# Substitutions in a minibinder against a glycosyltransferase 2-like domain-containing protein

Target, a glycosyltransferase 2-like domain-containing protein: MTPRVSVVVPSFNNAAYLAETMDSILAQTYDDFEVVVADHSSTDGTMDVARRYESDPRVRLLTTEAGGGAKRNWDRVSQEARGELIKLVCGDDTITPTSLQQQVAAFDAHPSAVLVASQRTLTDAAGKPLIAARGLGGLDGLVGGREAARTAVLAGSNIFGEPACVMMRRDALEKIGWWDNTHPYLIDQASFIEVSLQGDVVAIPESLASFRINAGQWSVRLAREQAHQAAGFHEKLRSENPDLLSANDVRIGNVKALLTSFMRRAVYIVLRHRMS

Starting binder: MDFDEDLLSDLNDDQIKLLAKLAKRYYKKYPNFTPSQGKVALVLIVSFVYAISTLAEDDDDDDDELEEIIEEALDEFDRRIEDILDNFFDQFQ

This is the structural model for those sequences.
């Protein structure tokens, strides 16, 4: 039996979090899915946690050879997916009980959709909510994929959110060559935009996932690098789709991406201090 | 903040002048900041000062185009900081 949905879980040194991730996936109200877990040569006991779940017939456990960055593991686990719909959930994120049910229903209601995205809740490392129901840049319901892509560029941010917010048609992701890490900090955003260009997007303005923020040390270098990569991606998208984006659109998006990069880290630092 | 003093000590004279102008602007706009609100505003403003420096350093454009880009960034920062201060501080006193 081929499951409708493949939930793919790339994991690297997630021993502290993976059990919660797996439990959230296996407790879904939707039932026609498989889970493919790929351990990326972890050194912290992640594989021991993952092995606890092998007795569930929905779960397949893989290993991925060390190196190659996130793309190696994300591609490996995605290439093993059998479902027509694919959802990547990193080994330290969680999804709400109805996440799969709502996203599948959106695909059923809208055959033209290639990507469905929800909002998410941002949490601290312990899972305590800090910011509820963020994402999507104001999108709600069925939207053309080109319009969604343009919205993301002009917002200067990943309006689709983290992968746990997103479900895609697997063949649409395969068509772009799986995960696009041309600009590694944008591996998710770039891939979501490239998938979105193939059809329509459904935006569900409800929090269906949780993402743990890490308010590590503030770094001008990291913020600059993220902004430079966003600008590079915006120009690549414009050059490949000259009727989608003007040079002025890229300029606007680049300014906003610069602010996104610097302000996001500052906000996370502030939130960490208020929580302590 | 563990490294707030280090962040401020890395600013050059022009960055300190910009920081002072922006801080004065937002203190005037929000005259009743609690100490906690003022600290959050300061962290955001410092982050913006570094962002502006990055924009100016990367720009091969002439001075008129750079000035327009900086003005757009200031307008966007105004929108974002106002949203943060209005929405988060009412809940995070």
């Amino acid at each position: 039996m081929t499951p409708r949905v493949s939930v793919v879980v790339p994991s690297f040194n997630n021993a502290a979090y993976l059990a919660e991730t797996m439990d959230s996936i296996l407790a879904q109200t939707y039932d026609d899915f498989e889970v493919v877990v790929a351990d990326h040569s972890s050194t912290d006991g992640t594989m021991d946690v993952a092995r606890r779940y092998e007795s569930d017939p929905r779960v397949r456990l893989l290993t991925t050879e060390a190196g190659g960055g996130a793309k190696r593991n994300w591609d490996r686990v995605s290439q093993e997916a059998r479902g027509e719909l694919i959802k990547l959930v990193c080994g330290d994120d969680t999804i709400t009980p109805t996440s799969l049910q709502q996203q599948v229903a959106a695909f059923d209601a809208h055959p033209s959709a290639v990507l469905v995205a929800s909002q998410r809740t941002l949490t601290d490392a312990a899972g305590k909510p800090l910011i509820a129901a963020r994402g999507l840049g104001g999108l709600d319901g069925l939207v053309g994929g080109r319009e969604a892509a343009r919205t993301a560029v002009l917002a200067g941010s990943n309006i689709f959110g983290e992968p746990a917010c997103v479900m895609m048609r697997r063949d649409a992701l395969e068509k772009i060559g799986w995960w696009d890490n041309t600009h590694p900090y944008l591996i998710d955003q770039a891939s979501f935009i490239e998938v979105s260009l193939q059809g329509d997007v459904v935006a569900i303005p409800e929090s269906l996932a949780s993402f743990r923020i890490n308010a590590g040390q503030w770094s001008v270098r990291l913020a600059r690098e993220q902004a430079h990569q966003a600008a590079g991606f915006h120009e690549k998208l414009r050059s490949e789709n000259p009727d989608l984006l003007s040079a002025n659109d890229v300029r606007i998006g680049n300014v906003k991406a610069l602010l996104t990069s610097f302000m996001r880290r500052a906000v996370y630092i502030v939130l960490r201090h208020r929580m302590s | 903040m563990d490294f707030d003093e280090d962040l401020l000590s890395d600013l050059n004279d022009d960055q300190i002048k910009l920081l002072a102008k922006l801080a004065k602007r937002y203190y005037k706009k929000y005259p009743n900041f609690t100490p906690s609100q003022g600290k959050v505003a300061l962290v955001l403003i410092v982050s913006f000062v570094y962002a502006i420096s990055t924009l100016a350093e990367d720009d091969d454009d002439d001075d008129d185009e750079l000035e327009e880009i900086i003005e757009e960034a200031l307008d966007e920062f105004d929108r974002r900081i106002e949203d943060i201060l209005d929405n988060f501080f009412d809940q995070f006193q």

None of these binders was made or assayed, so every structure and binding effect described here is a prediction.

Round 1. The starting binder received glutamate in place of Asp6, a helix 1 residue with no steady target contact. Predicted binding was stronger, and this design became the template. Glu6 formed a salt bridge with target Arg272 and a hydrogen bond to target His273. The extra methylene probably let the carboxylate reach partners that aspartate could not.

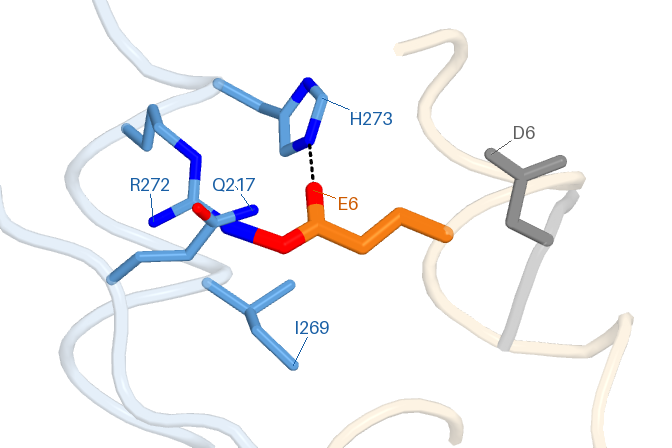
Glutamate in place of binder Asp6 near target Arg272 and His273, with the old side chain gray, the new one orange and target residues blue. Throughout, dashed lines are the polar contacts of just the one model drawn; the description keeps to bonds found in a majority of the models.

Round 2. Helix 4 took glutamine in place of Arg80 and leucine in place of Gln91. Arg80 had hydrogen-bonded to target Thr260 and the Lys256 backbone and lain against Met263, while Gln91 had touched target Leu130. Predicted affinity fell. Leu91 still met Leu130, but Gln80 touched only target Leu259, and the binder shifted. The lost arginine hydrogen bonds were a plausible cause, though the two substitutions were not separated.

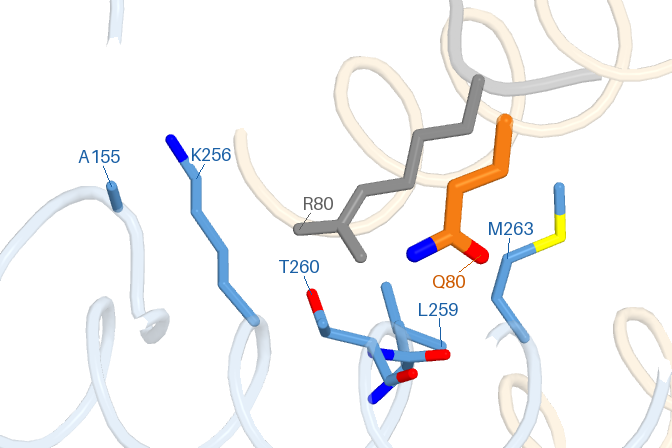
Glutamine in place of binder Arg80, with target Lys256, Leu259, Thr260 and Met263.

Round 3. The only substitution was alanine in place of Arg80, the binder's link to target Lys256, Thr260 and Met263. The predicted effect was strongly negative, and the binder could not be placed reliably on the target. A methyl group offers neither arginine's reach nor its hydrogen-bond donors, which suggested that this side chain anchored helix 4.

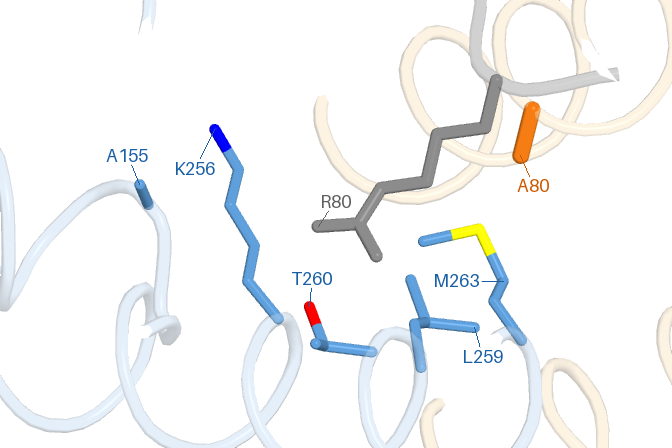
Alanine in place of binder Arg80, with target Lys256, Thr260 and Met263.

Round 4. Glutamine in place of Arg80 was paired with phenylalanine in place of Ile84, which had only grazed target Met263. The pair was predicted to be deleterious. In a shifted pose, Phe84 lay against target Met263 and Val270, and Gln80 kept a hydrogen bond to Thr260 but none to the Lys256 backbone. The added packing apparently did not make up for the missing arginine and the displacement.

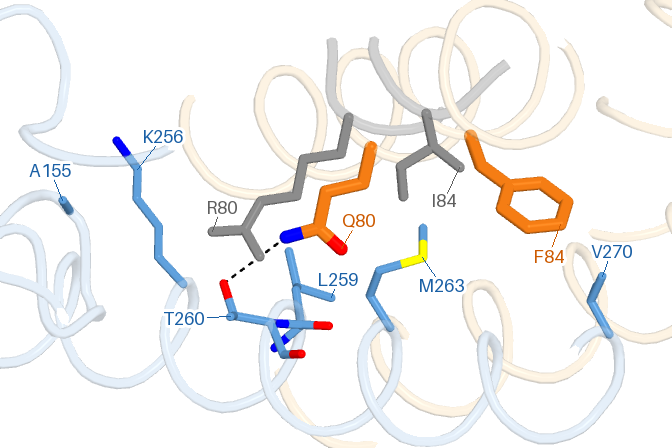
Glutamine in place of binder Arg80 and phenylalanine in place of Ile84, with target Thr260, Met263 and Val270.

Round 5. This design carried leucine in place of Tyr50 and phenylalanine in place of Arg80. Tyr50, in helix 3, had rested on target Val220 and Phe262, and Arg80 had supplied its two hydrogen bonds. Predicted binding was much weaker, with no dependable model of the complex. Removing an aromatic contact and a polar anchor together may have loosened both helices, but the share of each was unknown.

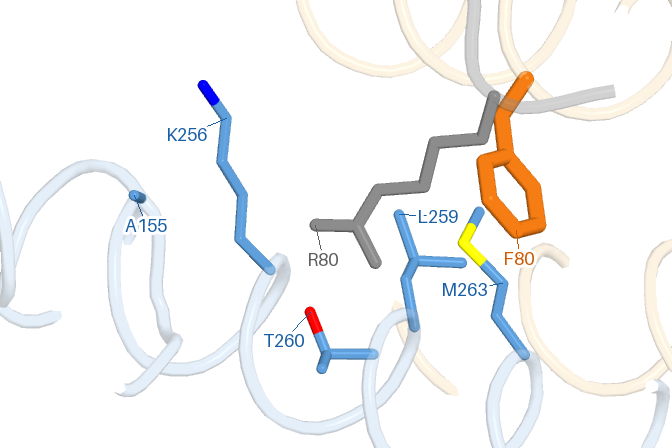
Phenylalanine in place of binder Arg80, with target Lys256, Thr260 and Met263.

Round 6. Two rings were enlarged, with tyrosine in place of Phe3 and tryptophan in place of Phe77. Phe3 had touched target Ile269 and His273, and Phe77 target Met263. Predicted affinity fell sharply. Tyr3 kept only Ile269, while Trp77 spread over target Leu259, Phe262 and Met263. The binder moved, and its Ser47 lost a hydrogen bond to the Phe262 backbone. Either larger ring may have disturbed the fit.

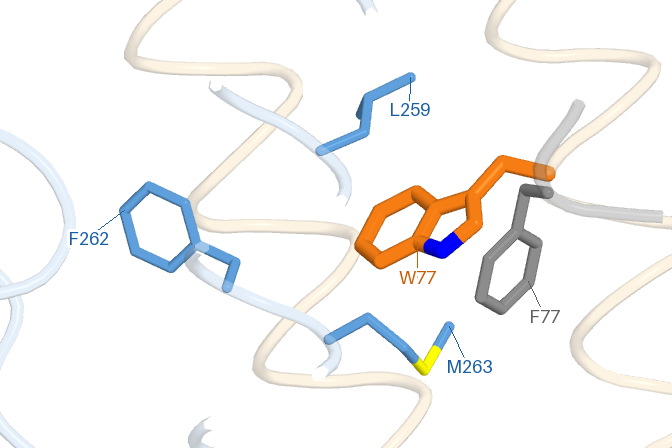
Tryptophan in place of binder Phe77, with target Leu259, Phe262 and Met263.

Round 7. The binder received asparagine in place of Gln91, which had leaned on Leu130 in a target loop. This was predicted to be neutral, and the template was kept. The shorter Asn91 made no steady contact, so the Leu130 contact seemed dispensable. The pose also shifted, and binder Glu6 traded its bonds to target Arg272 and His273 for contact with Ser219. Losing those bonds therefore did not always carry a predicted cost.

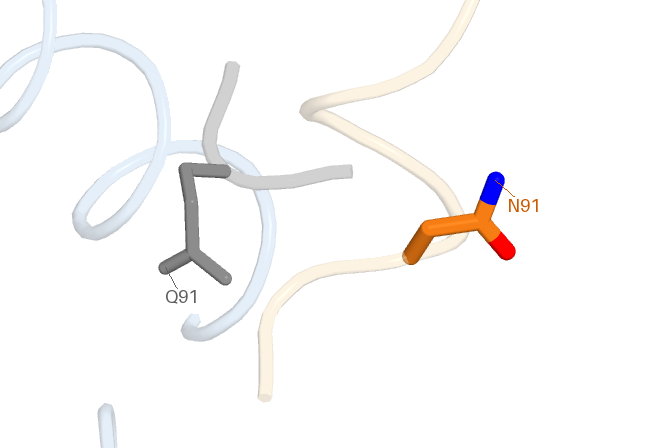
Asparagine in place of binder Gln91, with no target residue near enough to be drawn.

Round 8. Helix 3 took histidine in place of Phe48, whose ring had lain against target Leu259. The substitution was expected to hurt badly. His48 hardly reached Leu259, and the binder settled in a different position. A smaller, polar ring was probably a poor partner for this hydrophobic patch.

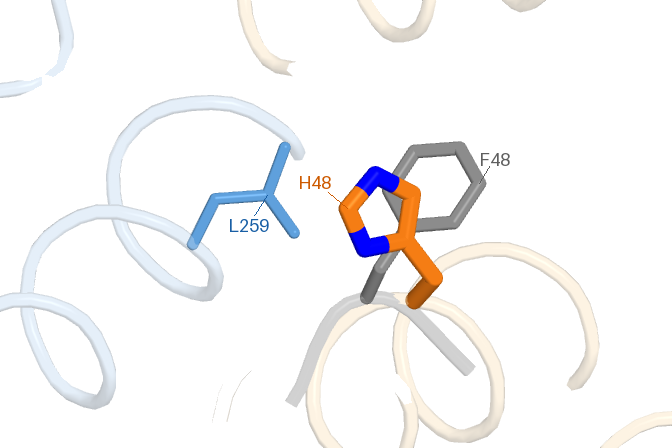
Histidine in place of binder Phe48, with target Leu259.

Round 9. Three substitutions came together: tyrosine in place of Leu55, phenylalanine in place of Arg80 and serine in place of Asp83. Leu55 had touched target Leu258, Arg80 had bonded to target Lys256 and Thr260, and Asp83 had formed a salt bridge with target Arg134. Predicted binding was weaker. In a shifted pose, Tyr55 reached a broad target patch including Ala227, Ala231 and Val255 and hydrogen-bonded to the His228 backbone. Phe80 met target Met263 and Val267, and Ser83 had no steady partner. The polar bonds lost from helix 4 may have outweighed the new contacts.

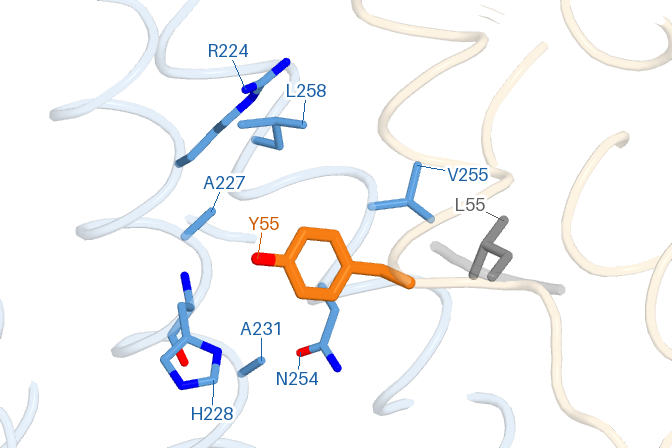
Tyrosine in place of binder Leu55, with target Ala227, His228, Ala231, Val255 and Leu258.

Round 10. The binder took asparagine in place of Ser47 and glutamate in place of Asp61. Ser47 had touched target Phe262 and hydrogen-bonded to its backbone, whereas Asp61, in a loop, had no steady contact. Predicted affinity rose markedly, and both substitutions entered the template. Asn47 fitted against target Phe262, Arg265 and Ala266 and hydrogen-bonded to Arg265. Glu61 stayed clear of the target, making the longer reach of the amide the likelier explanation, although it was never tried alone.

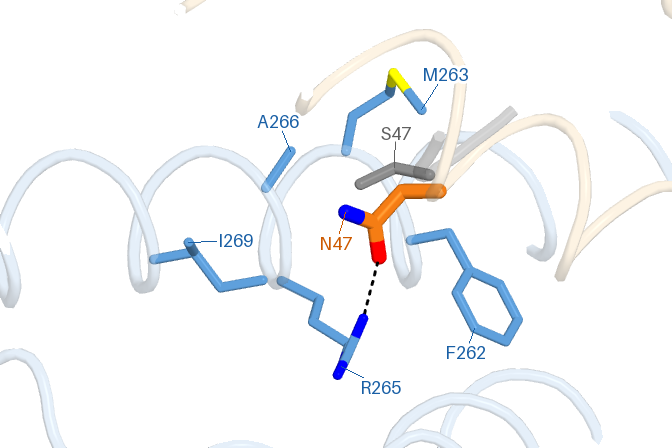
Asparagine in place of binder Ser47, with target Phe262, Arg265 and Ala266.

Round 11. This round put phenylalanine in place of Leu44 and valine in place of Phe88. Leu44 had brushed target Met263 and Ala266, and Phe88 had rested on target Ile131 and Val267. Predicted binding was essentially unchanged, so neither was kept. Phe44 covered Met263, Ala266 and Val267, while Val88 retained only Ile131. The two may have offset each other, or both may have mattered little.

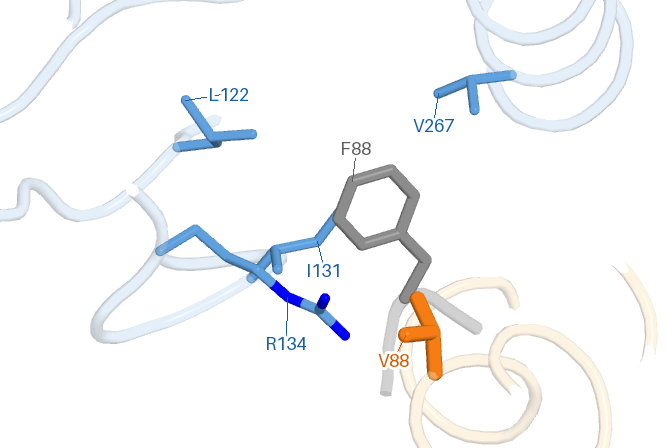
Valine in place of binder Phe88, with target Ile131 and Val267.

Round 12. Valine in place of Phe88 returned, with aspartate in place of Gln15 and valine in place of Ile45. Of the three old residues, only Phe88 had steadily touched the target, at Ile131 and Val267. The predicted effect was neutral, and the template stood. Val88 again kept Ile131, and the other two stayed off the interface. Since no new ring replaced it this time, the Phe88 ring appeared unnecessary.

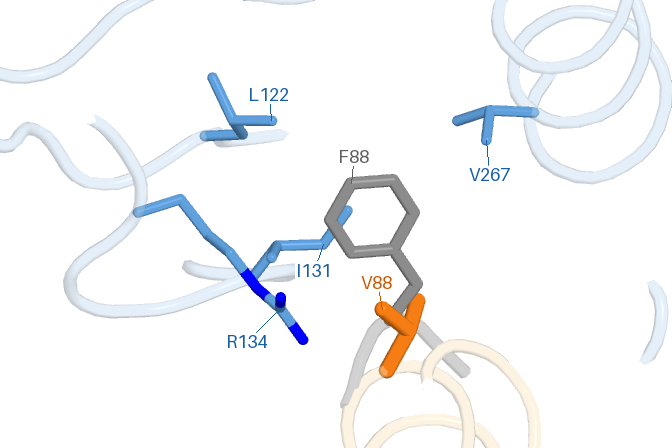
Valine in place of binder Phe88, with target Leu122, Ile131, Arg134 and Val267.

Round 13. The binder's N-terminus received glycine in place of Asp2 and glutamate in place of Phe3. Asp2 had only skimmed target His273, and Phe3 had lain against target Ile269 and His273. Predicted affinity dropped steeply, and no trustworthy pose emerged. Putting a charge where a ring had covered isoleucine was the likelier problem, though glycine could also have loosened the start of helix 1.

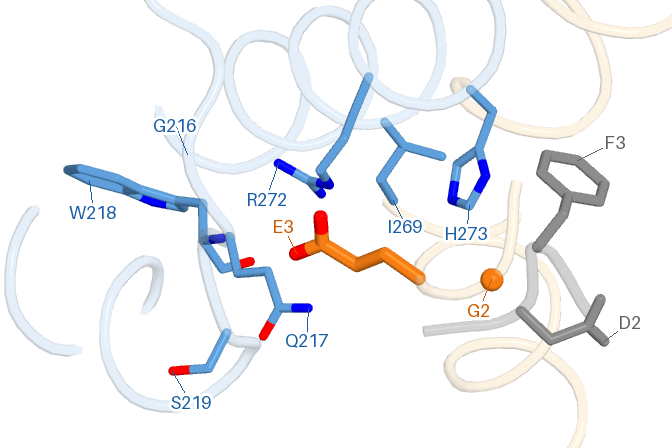
Glycine in place of binder Asp2 and glutamate in place of Phe3, with target Ile269, Arg272 and His273.

Round 14. The substitutions were asparagine in place of Leu55, alanine in place of Asn87 and leucine in place of Phe89. Leu55 had met target Leu258, Asn87 had lightly touched target Leu130 and Arg134, and Phe89 had no steady contact. The set was predicted to be highly deleterious. Asn55 remained against Leu258, Ala87 met target Ile131, and Leu89 had no target partner. Binder Arg80 lost its bond to the Lys256 backbone, and binder Glu72 its salt bridge with target Arg251. An amide may have suited Leu258 poorly, but the contacts did not single out a cause.

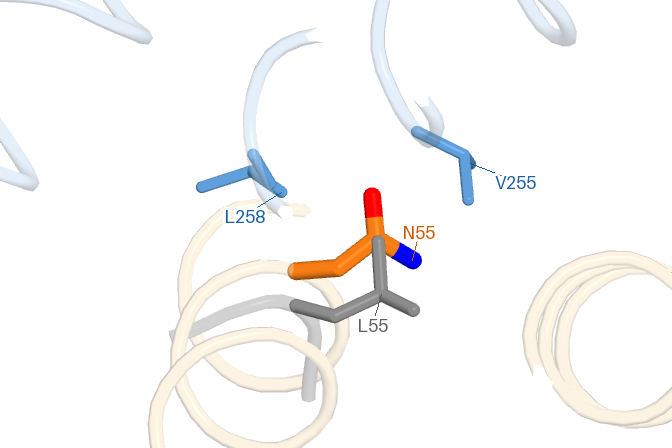
Asparagine in place of binder Leu55, with target Val255 and Leu258.

Round 15. The design had glutamine in place of Glu57 and methionine in place of Arg80. Glu57 had made marginal contact with target Arg224, while Arg80 had touched target Leu259 and bonded to Thr260 and the Lys256 backbone. Predicted binding was far weaker, and the binder's placement was uncertain. Methionine is long but cannot donate those hydrogen bonds, a likely reason, although the lost charge at position 57 may have contributed.

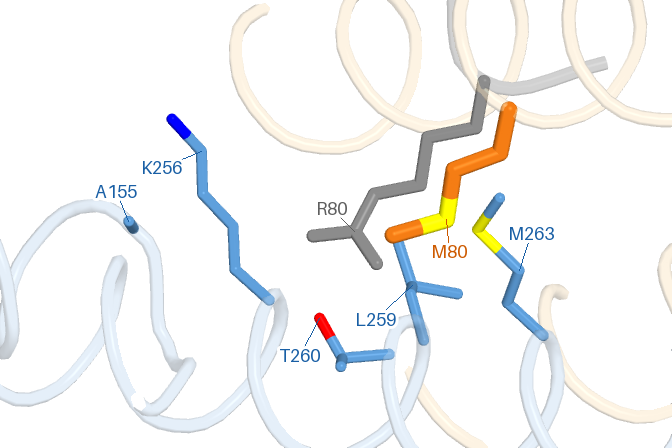
Methionine in place of binder Arg80, with target Lys256, Leu259 and Thr260.

Round 16. The binder received alanine in place of Phe48, glutamate in place of Asp58 and phenylalanine in place of Ile84. Phe48 had touched target Leu259 and Ile84 target Met263, while Asp58 had no steady partner. Together they were expected to hurt. Ala48 and Glu58 made no steady contact, Phe84 reached target Met263 and Val267, and binder Glu6 lost its polar bonds. As in round 8, losing the Phe48 ring was a plausible cause, here perhaps softened by binder Phe77 reaching Leu259.

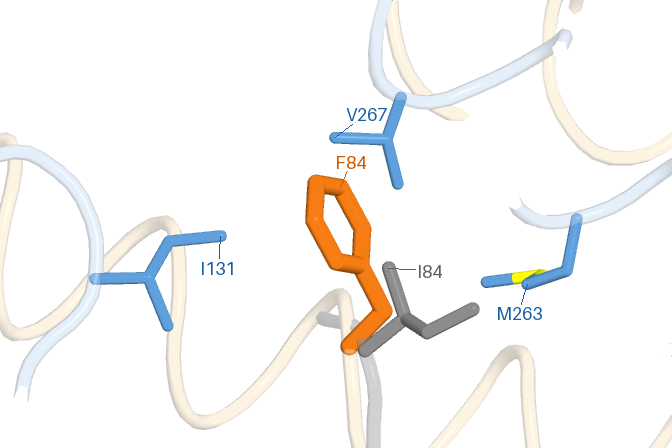
Phenylalanine in place of binder Ile84, with target Ile131, Met263 and Val267.

Round 17. Helix 4 took leucine in place of Ile69, isoleucine in place of Glu72 and aspartate in place of Glu76. Ile69 had touched target Arg251, Glu72 had formed a salt bridge with it, and Glu76 had lain against target Lys256 and Leu259. The predicted effect was positive, and all three joined the template. Leu69 and Ile72 both met target Val255, while Asp76 kept its predecessor's partners. Covering that valine probably outweighed the lost salt bridge, especially as binder Glu65 and Glu68 paired with Arg251, but no substitution was isolated.

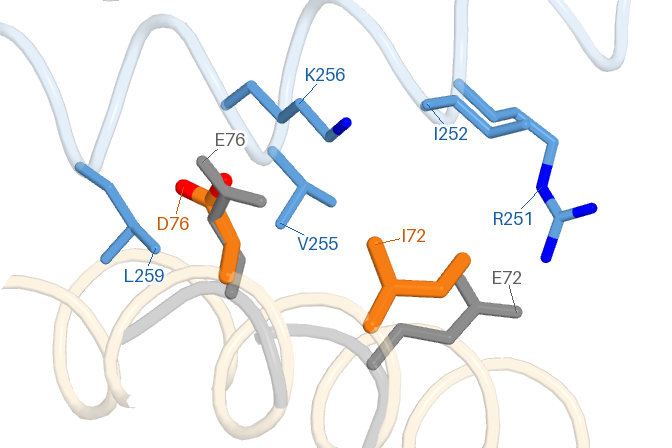
Isoleucine in place of binder Glu72 and aspartate in place of Glu76, with target Arg251, Val255, Lys256 and Leu259.

The round 17 design was the best overall, combining the substitutions of rounds 1, 10 and 17. Its interface was modelled with confidence, and its predicted binding was much stronger than that of the starting binder.

Final binder: MDFDEELLSDLNDDQIKLLAKLAKRYYKKYPNFTPSQGKVALVLIVNFVYAISTLAEDDDEDDDELEELIEIALDDFDRRIEDILDNFFDQFQ

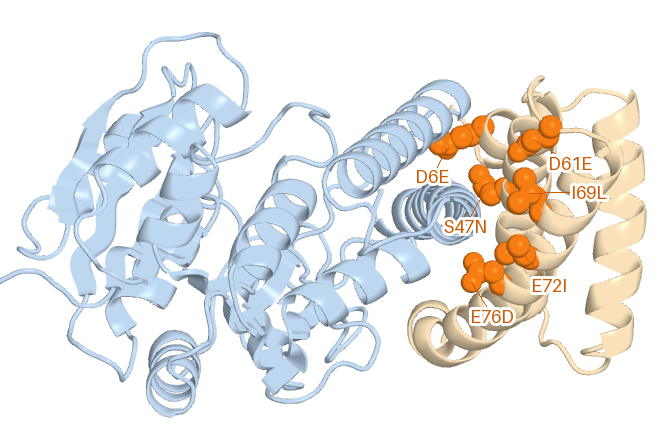
The final complex, with the target pale blue, the binder pale orange and side chains that differ from the start shown as orange spheres.

The predictions favored a binder that covered the hydrophobic face of the target helix from Val255 to Val270 and bonded to the polar groups along its edges. The clearest single-residue evidence supported binder Arg80, hydrogen-bonded to target Thr260 and the Lys256 backbone, and binder Phe48 against target Leu259. Every design that replaced either had weaker predicted binding. Glutamate was preferred to aspartate at binder position 6, facing target Arg272 and His273.

Combined substitutions pointed, less directly, to asparagine at binder position 47 for target Arg265 and to aliphatic side chains at 69 and 72 over target Val255. They also supported keeping binder Phe3, Tyr50, Leu55 and Phe77 on their hydrophobic partners, whereas positions 88 and 91 tolerated smaller residues. The predictions argued against putting polar or charged groups on the hydrophobic contacts and against giving up polar anchors for bulk, since no design with a larger aromatic side chain improved on its template.